Changing a nanobody against a SmpA/OmlA lipoprotein

The target is a lipoprotein SmpA/OmlA domain-containing protein from Desulfobulbaceae, possibly a single domain of it: MRLQYPLRRRLLPLLCGLMLAGCVSAGKDFNVHMVPHIKLHQTTRAQIEQMFGPPWRTGVEDGRQTWSYGTYKYGVSDTLSRDLVVRFDADGTVASYTFNSNYPEDKQL

The starting binder is a nanobody (VHH) of 115 residues: QLQLVESGGGLVQAGGSMRLSCAASRNTDRWIMGWHRQAPGKQRELVAKILFDTPAYADSVKGRFTISRDNTKNTVYLQMNSLKVEDTAVYYCAARFPSSEDYYWGQGTQVTVSS

This is the structural model for those sequences.
């Protein structure tokens, strides 16, 4: 993938993967179709790791451990993104999560 | 709601340096933060943006401008070095959540570069 030429429509996501020098990205891909399978107060931290792999970022929010997954690709004027934040209770189960996406194929999730 | 307040603008001689700041009214750790500018009679254009630790720059400012953020202060910075008369504009702080089409804008701060 050695495409390098700028076009006004090059903000489309298919070109970001083709133009390594011309695309800005952060995060890494994760298995978004597994998001609906998260069960609040049942799914464990270990199960989250089985579903999505190791977290891309970790943190603390309101005293709860957080694991974050994200895929972000952007050009000059547009951004494609998938973002999942999982918040855990002290017992190691999922307290809550937030998933945001502007990928068209994610509308059925 | 998110409010953005810019500061640090003013008059500077060409070749000089200036640092702009933008304070956000709430946590923006997961937001795309950025700077845009608008010269009189021209369209607003991206200068720099940052998501997490990953910046992006317009070609016209690469190597001269640096965007950074301090999440403990909900503040984003634009360090502008080697300023040119062409950098004269109103600079606006911008914020957007990555999956949203909605931008929040500050009121802008004037940067004037004299020869």
């Amino acid at each position: 993938m050695r495409l390098q030429y700028p076009l006004r429509r090059r903000l489309l996501p298919l070109l970001c993967g083709l133009m390594l020098a011309g695309c800005v990205s952060a995060g890494k891909d994760f298995n978004v179709h597994m998001v609906p399978h998260i069960k609040l107060h049942q799914t464990t931290r270990a199960q989250i790791e089985q579903m999505f792999g190791p977290p891309w970022r970790t943190g603390v929010e309101d005293g709860r451990q957080t694991w974050s997954y994200g895929t972000y690709k952007y050009g000059v004027s547009d951004t494609l993104s998938r973002d999942l934040v999982v918040r855990f209770d002290a017992d190691g189960t999922v307290a809550s999560y937030t998933f945001n996406s502007n990928y068209p194929e994610d509308k059925q999730l | 709601q998110l409010q953005l307040v810019e500061s640090g603008g003013g008059l500077v001689q060409a070749g000089g340096s200036m640092r702009l700041s933008c304070a956000a009214s709430r946590n923006t750790d997961r937001w795309i933060m950025g700077w845009h500018r608008q010269a009189p009679g021209k369209q607003r254009e991206l200068v720099a943006k940052i998501l997490f630790d990953t910046p992006a720059y317009a070609d016209s400012v690469k190597g001269r401008f640096t965007i950074s953020r301090d999440n403990t202060k909900n503040t984003v910075y634009l360090q502008m070095n080697s300023l040119k008369v062409e950098d004269t504009a109103v600079y606006y702080c911008a914020a957007r959540f990555p999956s949203s089409e909605d931008y929040y804008w500050g009121q802008g701060t004037q940067v004037t570069v004299s020869s």

The site consists mostly of target strands and nearby loops. The binder's CDR2 loop meets target Val24, Trp56, Arg57, Tyr72, Tyr74 and Gly75, while framework Leu46 touches target Val76. CDR1 reaches target Ser68, Thr79, Asp83 and Val85, and CDR3 lies against target Tyr72, Thr79, Ser81, Asn100 and Ser101.

Numbering runs sequentially along each chain and follows no antibody scheme. All changes are in the binder, and each variant is compared with its parent, the best design up to that point. The structures and outcomes all come from computation rather than measurement.

What does p.Thr54Ser in CDR2 do to binding?

Prediction: The variant ranks about level with the parent, which is retained. Serine keeps the backbone hydrogen bond to target Tyr74 but, lacking threonine's methyl group, loses the packing against target Val24. That contact appears to contribute little.

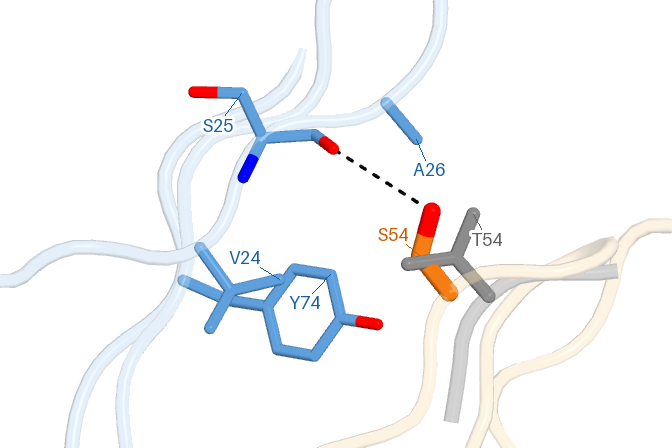
The p.Thr54Ser change near target Val24 and Tyr74, with the old side chain gray, the new one orange and target residues blue. In every panel, a dashed line is a polar contact in that particular model; the description keeps to bonds found in a majority of the models.

How does the binder fare with p.Ile32Asn in CDR1 and p.Phe52Gly in CDR2?

Prediction: It ranks lower. In the parent, Ile32 rests on target Thr79, and Phe52 lies against target Trp56, Arg57 and Tyr72. The variant cannot be placed reliably on the target. Lost hydrophobic packing is a plausible cause, but either change could be responsible.

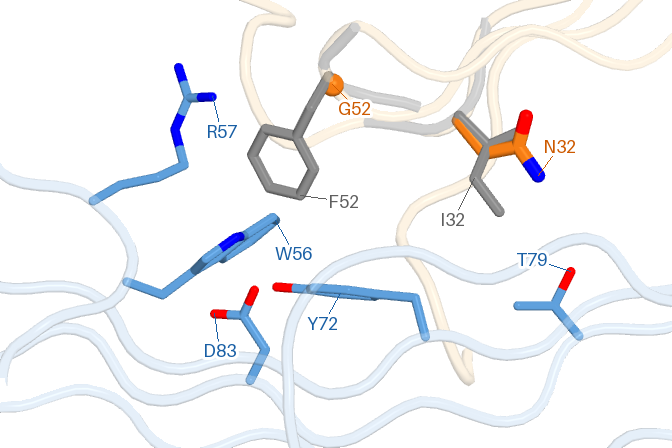
The p.Ile32Asn and p.Phe52Gly variant laid onto the parent's pose, near target Trp56, Arg57, Tyr72 and Thr79.

What if p.Ile32Asn is paired with p.Arg96Tyr in CDR3?

Prediction: Predicted affinity falls. Both original residues meet target Thr79, Ile32 through packing and Arg96 through a hydrogen bond. The pair may disturb that patch, though no dependable structure emerges to show how.

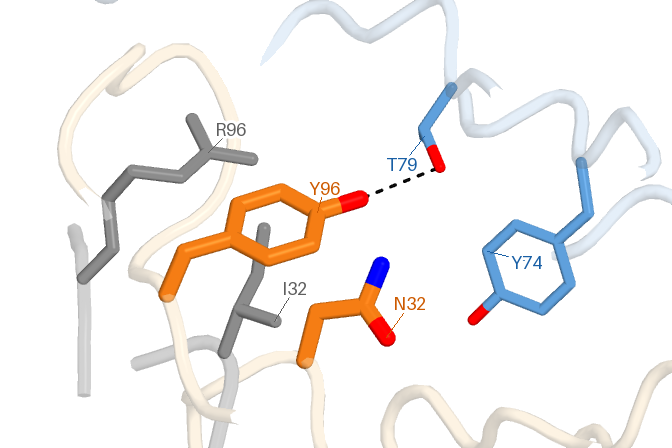
The p.Ile32Asn and p.Arg96Tyr changes beside target Tyr74 and Thr79.

What is the effect of p.Phe52Glu alone?

Prediction: The change is computed to be unfavorable. Its binding geometry is uncertain, but it puts a carboxylate where a ring packs against target Trp56, Arg57 and Tyr72. Any attraction to that arginine seems insufficient to replace the aromatic packing.

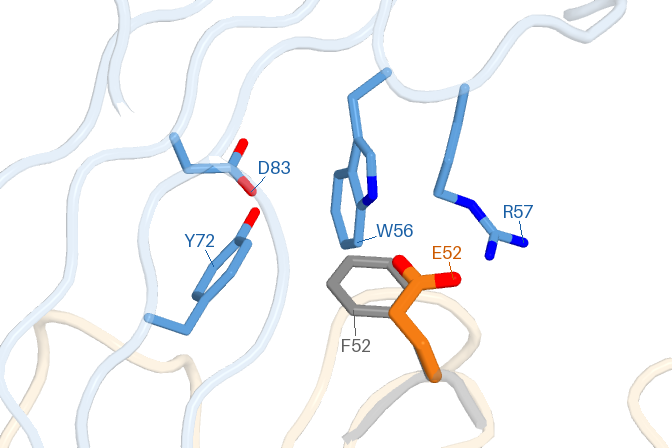
The p.Phe52Glu variant laid onto the parent's pose, near target Trp56, Arg57 and Tyr72.

How do p.Arg30Lys in CDR1 and p.Phe52Tyr act together?

Prediction: They are predicted to weaken binding. The parent's Arg30 forms a salt bridge with target Asp83, hydrogen-bonds to target Ser68 and touches target Val85. Lysine keeps the charge with less scope for hydrogen bonding, while tyrosine adds a hydroxyl to a packed ring. Without a trustworthy model of the complex, neither can be singled out.

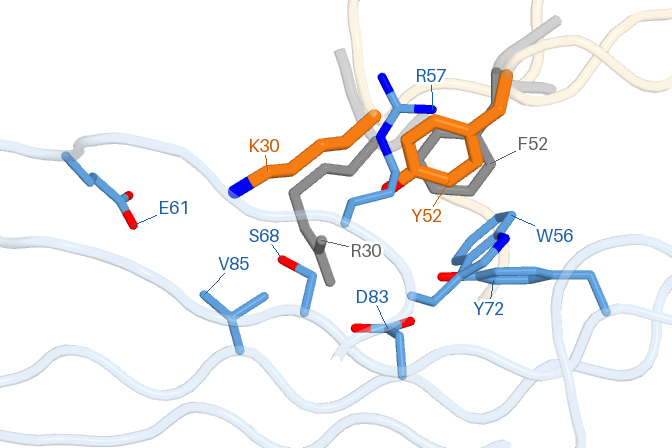
The p.Arg30Lys and p.Phe52Tyr changes among target Trp56, Arg57, Ser68, Tyr72, Asp83 and Val85.

What follows from p.Phe52Ile with p.Ser99Gln in CDR3?

Prediction: Predicted binding is weaker. In the parent, Ser99 fits against target Asn100 and Ser101, and its backbone bonds to target Ser81. Glutamine may crowd this spot, and isoleucine lacks the flat face of Phe52, but the variant's placement is unresolved.

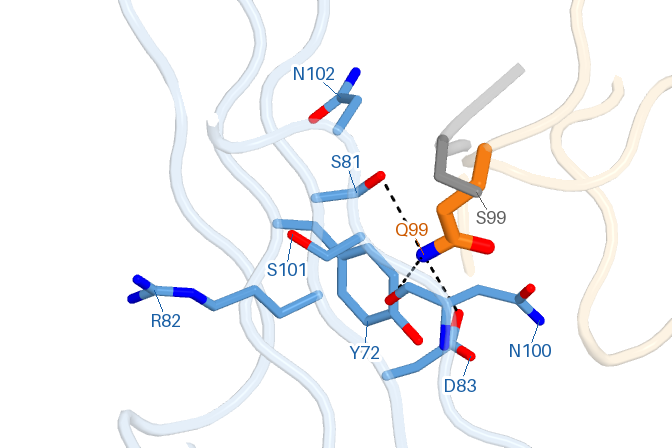
The p.Ser99Gln change near target Ser81, Asn100 and Ser101.

Where does a variant with p.Leu51Thr and p.Ala56Ile, both in CDR2, rank?

Prediction: It ranks lower than the parent. Leu51 originally packs against target Tyr72 and Tyr74, whereas Ala56 only grazes target Val24 and Tyr74. Smaller, more polar threonine may cover the rings poorly. The new contacts are uncertain, however, and the effect of isoleucine cannot be separated out.

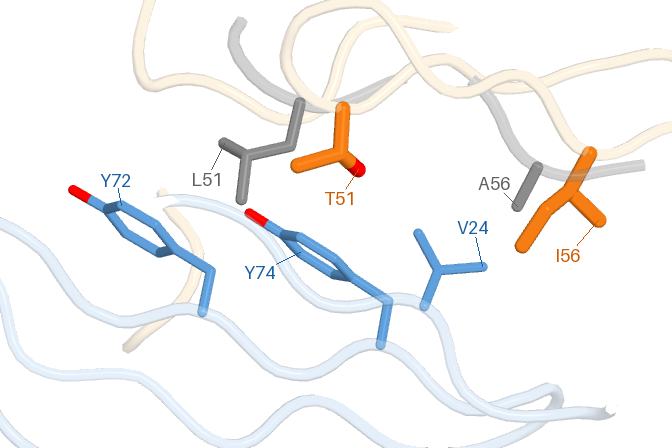
The p.Leu51Thr and p.Ala56Ile changes beside target Val24, Tyr72 and Tyr74.

What happens with p.Phe52Met and the CDR3 change p.Phe97Lys?

Prediction: The combination is computed to be unfavorable. Flexible chains replace the ring of Phe52, at the patch around target Trp56, and the ring of Phe97, on target Asn100. Poorer packing is a reasonable guess, although no clear binding arrangement is found.

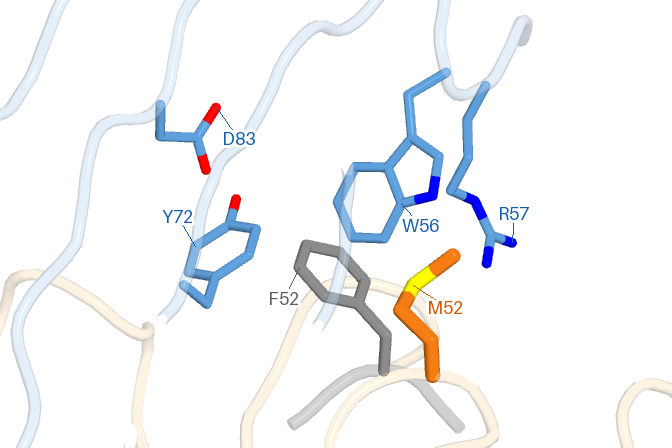
The p.Phe52Met change near target Trp56, Arg57 and Tyr72.

What does p.Ala56Leu do by itself?

Prediction: Predicted affinity rises sharply, and this variant becomes the parent. Where alanine scarcely reaches the surface, leucine packs against target Val24, Tyr74, Gly75 and Val76. Binder Lys49 also gains a hydrogen bond to the backbone of target Val76. Leucine probably fills a vacant hydrophobic space. The earlier variant with isoleucine here may have suffered from that residue's different branching or from its accompanying change.

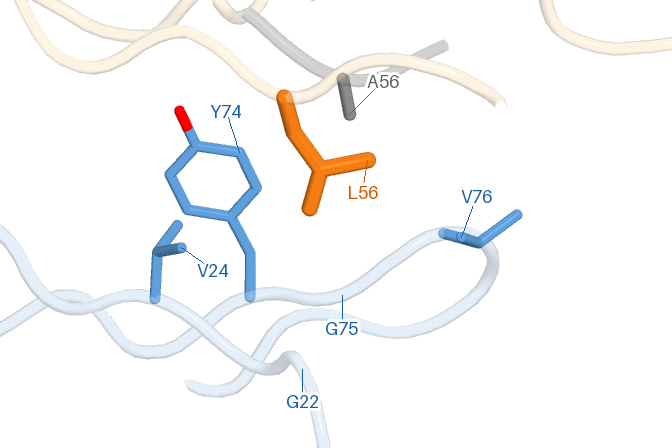
The p.Ala56Leu change among target Val24, Tyr74, Gly75 and Val76.

How does this parent respond to p.Thr54Ser with p.Phe97Tyr?

Prediction: Predicted binding is stronger, and both changes are carried forward. Tyr97 keeps the contact with target Asn100 and adds packing and a hydrogen bond to target Asp83, while binder Ser99 gains contact with target Asn102. Ser54 keeps its backbone bond to target Tyr74 and packs there instead of on target Val24. Since p.Thr54Ser alone was neutral earlier, the tyrosine hydroxyl is the likelier source of the gain.

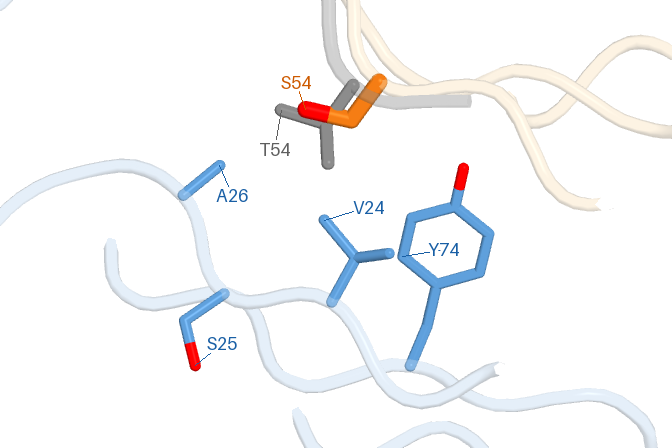
The p.Thr54Ser change beside target Val24, Ala26 and Tyr74.

What comes of combining p.Arg30Leu and p.Ser99Arg?

Prediction: The variant ranks far lower. In this parent, Arg30 touches target Val85, and Ser99 sits against target Ser81, Asn100, Ser101 and Asn102. A bulky arginine may not fit in serine's place, and leucine removes a charge from CDR1. Neither idea can be checked, because the variant has no well-defined position on the target.

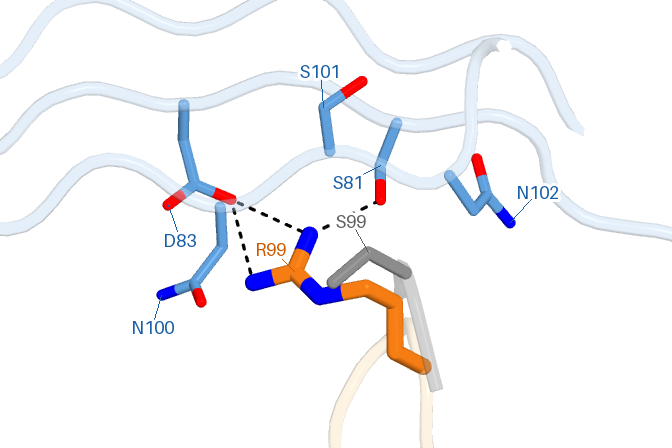
The p.Ser99Arg change near target Ser81, Asn100, Ser101 and Asn102.

How do p.Ser54Ile and p.Tyr97Phe affect binding?

Prediction: Predicted affinity falls. Ile54 keeps serine's contacts with target Tyr74, while Phe97 stays on target Asn100 but loses target Asp83. Binder Arg30 gains a salt bridge to that aspartate, apparently without making up the loss. This fits a useful role for the Tyr97 hydroxyl, though isoleucine may share the blame.

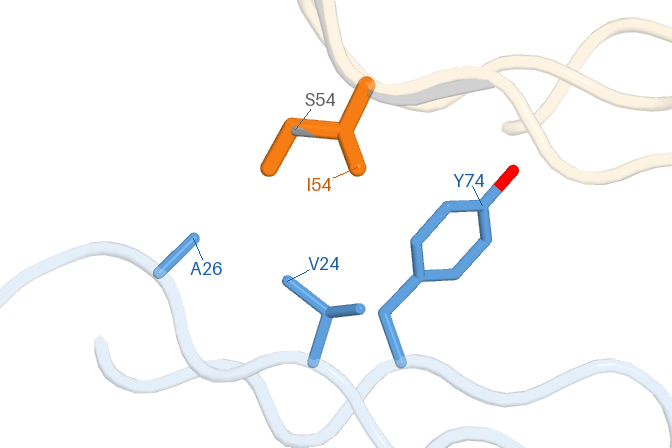
The p.Ser54Ile change near target Val24, Ala26 and Tyr74, with the parent laid onto the variant's pose.

What is the outcome of p.Leu51Val?

Prediction: It is predicted to weaken binding greatly. Valine preserves both the packing and the backbone hydrogen bond with target Tyr74, but no longer reaches target Tyr72. Leucine's extra length seems necessary to span the two rings.

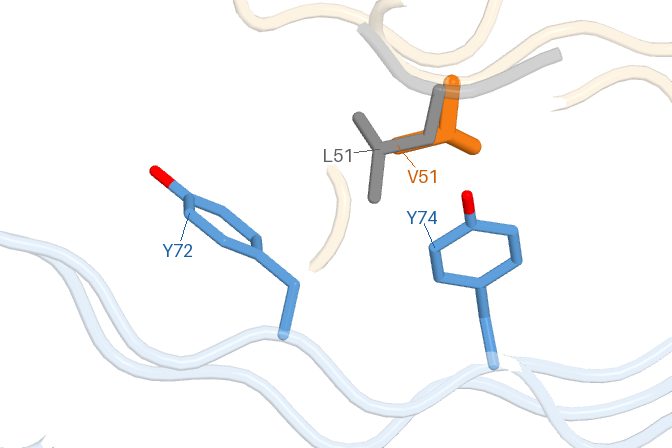
The p.Leu51Val change beside target Tyr72 and Tyr74.

What does p.Pro98His in CDR3 bring?

Prediction: Predicted affinity is essentially unchanged, so the parent stays. Histidine keeps proline's contact with target Tyr72 and adds packing and hydrogen bonds with target Ser81 and Asp83. Binder Asp29 gains a salt bridge to target Arg57, and binder Arg30 bonds to target Tyr72.

However, Arg30 also comes close to the like charge of target Arg57, binder Tyr97 loses target Asp83, and binder Ser99 loses its backbone bond to target Ser81. The gains and losses appear to cancel.

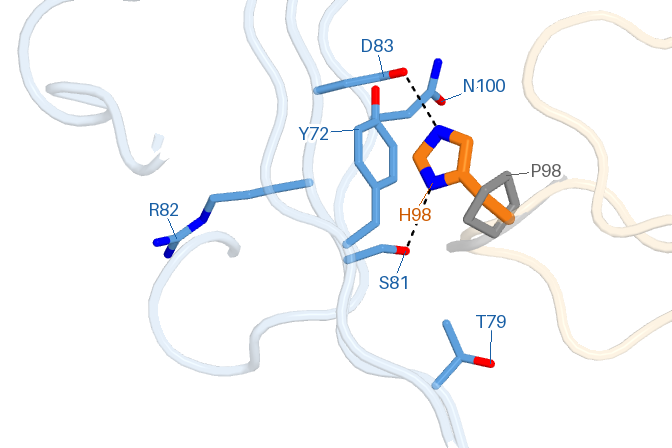
The p.Pro98His change among target Tyr72, Ser81 and Asp83.

How does p.Leu51Tyr compare with the parent?

Prediction: It ranks much lower. Leucine fits against target Tyr72 and Tyr74, whereas the tyrosine variant yields no reliable complex. A larger, rigid ring may be too bulky here. Together with the valine result, this suggests a narrow size preference.

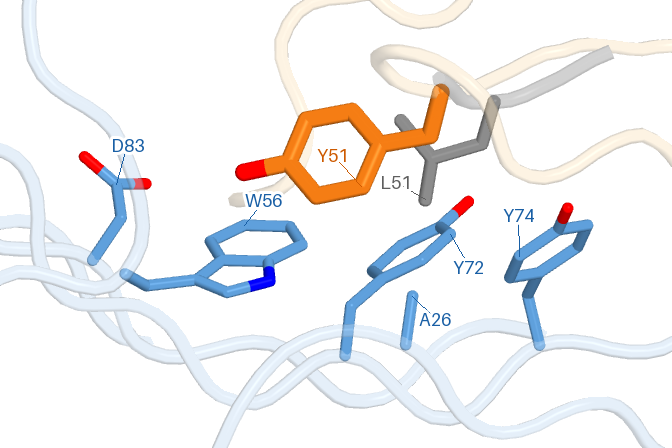
The p.Leu51Tyr change near target Trp56, Tyr72 and Tyr74.

What happens on introducing p.Tyr97Arg?

Prediction: The change is computed to be strongly unfavorable. Tyrosine's contacts with target Asp83 and Asn100 disappear, and binder Ser99 loses target Asn102. Arginine could in principle pair with the aspartate, yet it makes no lasting contact with the target. The position seems to need a ring's shape more than a complementary charge.

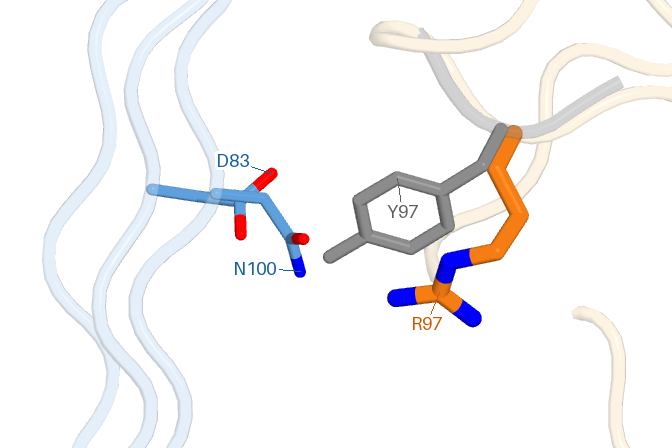
The p.Tyr97Arg change beside target Asp83 and Asn100.

What is the joint effect of p.Ser54Asn and p.Arg96Lys?

Prediction: They are predicted to strengthen binding, and the variant becomes the parent. Asn54 retains the backbone bond to target Tyr74 and shifts its packing from that residue to target Val24. Lys96 only brushes target Thr79, to which arginine made a hydrogen bond. These contacts do not readily explain the gain, and neither change can be credited alone.

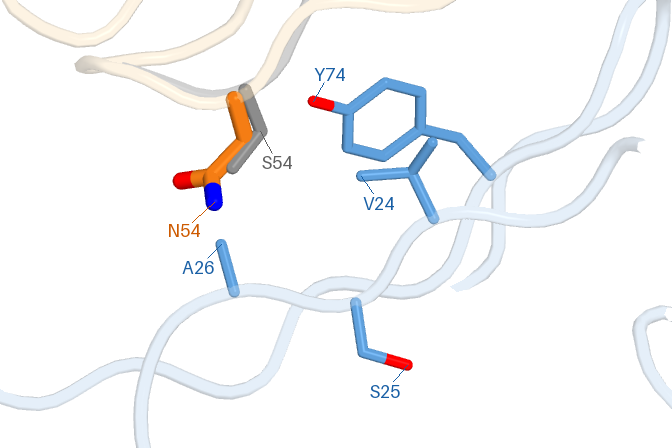
The p.Ser54Asn change near target Val24, Ala26 and Tyr74.

Where do p.Asn54Leu and p.Pro98Ala leave the binder?

Prediction: Predicted binding is weaker. Leu54 still touches target Val24 and bonds through its backbone to target Tyr74, and Ala98 still meets target Tyr72, so the contacts offer no explanation. Losing proline's rigidity or asparagine's polarity might matter.

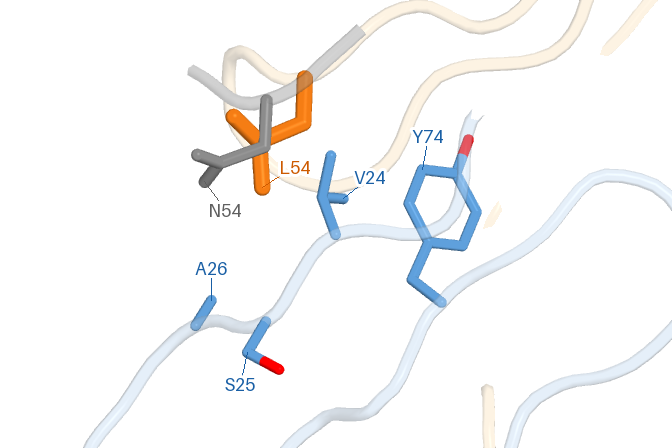
The p.Asn54Leu change beside target Val24, Ala26 and Tyr74.

What does p.Pro98Leu do?

Prediction: Predicted affinity falls steeply. Leucine keeps target Tyr72 and also packs against target Asp83, which loses its hydrogen bond and packing with binder Tyr97. Binder Arg30 trades a salt bridge with target Glu61 for hydrogen bonds to target Ser68 and Tyr72, and binder Asp29 pairs with target Arg57. Like histidine, leucine seems to displace Tyr97 from the target aspartate, but it offers no hydrogen bond in return, which may explain their different outcomes.

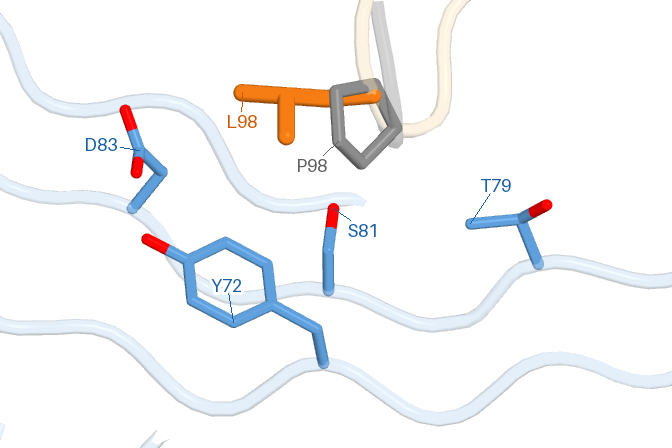
The p.Pro98Leu change among target Tyr72, Ser81 and Asp83.

The best design overall carries p.Thr54Asn, p.Ala56Leu, p.Arg96Lys and p.Phe97Tyr, and ranks far higher than the start, with a confidently modelled interface. Its sequence is: QLQLVESGGGLVQAGGSMRLSCAASRNTDRWIMGWHRQAPGKQRELVAKILFDNPLYADSVKGRFTISRDNTKNTVYLQMNSLKVEDTAVYYCAAKYPSSEDYYWGQGTQVTVSS

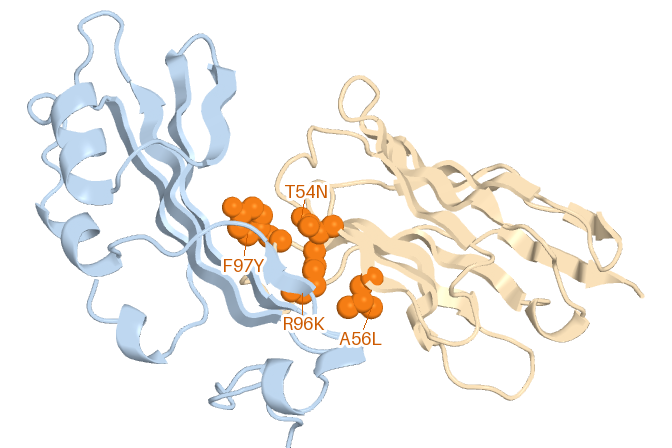
The whole final complex, with the target pale blue, the binder pale orange and side chains that differ from the start as orange spheres.

For this target, the predictions favor well-fitted hydrophobic side chains in CDR2. Leucine at binder position 56, covering target Val24 and Tyr74 through Val76, gives the clearest single gain. Leu51 spans target Tyr72 and Tyr74, and Phe52 lies against target Trp56, Arg57 and Tyr72. Every variant replacing either ranks lower, though only glutamate is tested alone at 52. Binder position 54 keeps its backbone bond with every side chain tried, and Asn54 is favored in combination with Lys96.

In CDR3, the predictions favor tyrosine at 97, with its ring on target Asn100 and its hydroxyl bonded to target Asp83, beside proline at 98, where histidine is also tolerated. Keeping binder Ser99 small, and retaining Arg30 and Ile32 in CDR1, rests only on paired changes. The substitutions to avoid are a shorter or bulkier residue at binder position 51, an acidic one at 52, arginine at 97 and leucine at 98.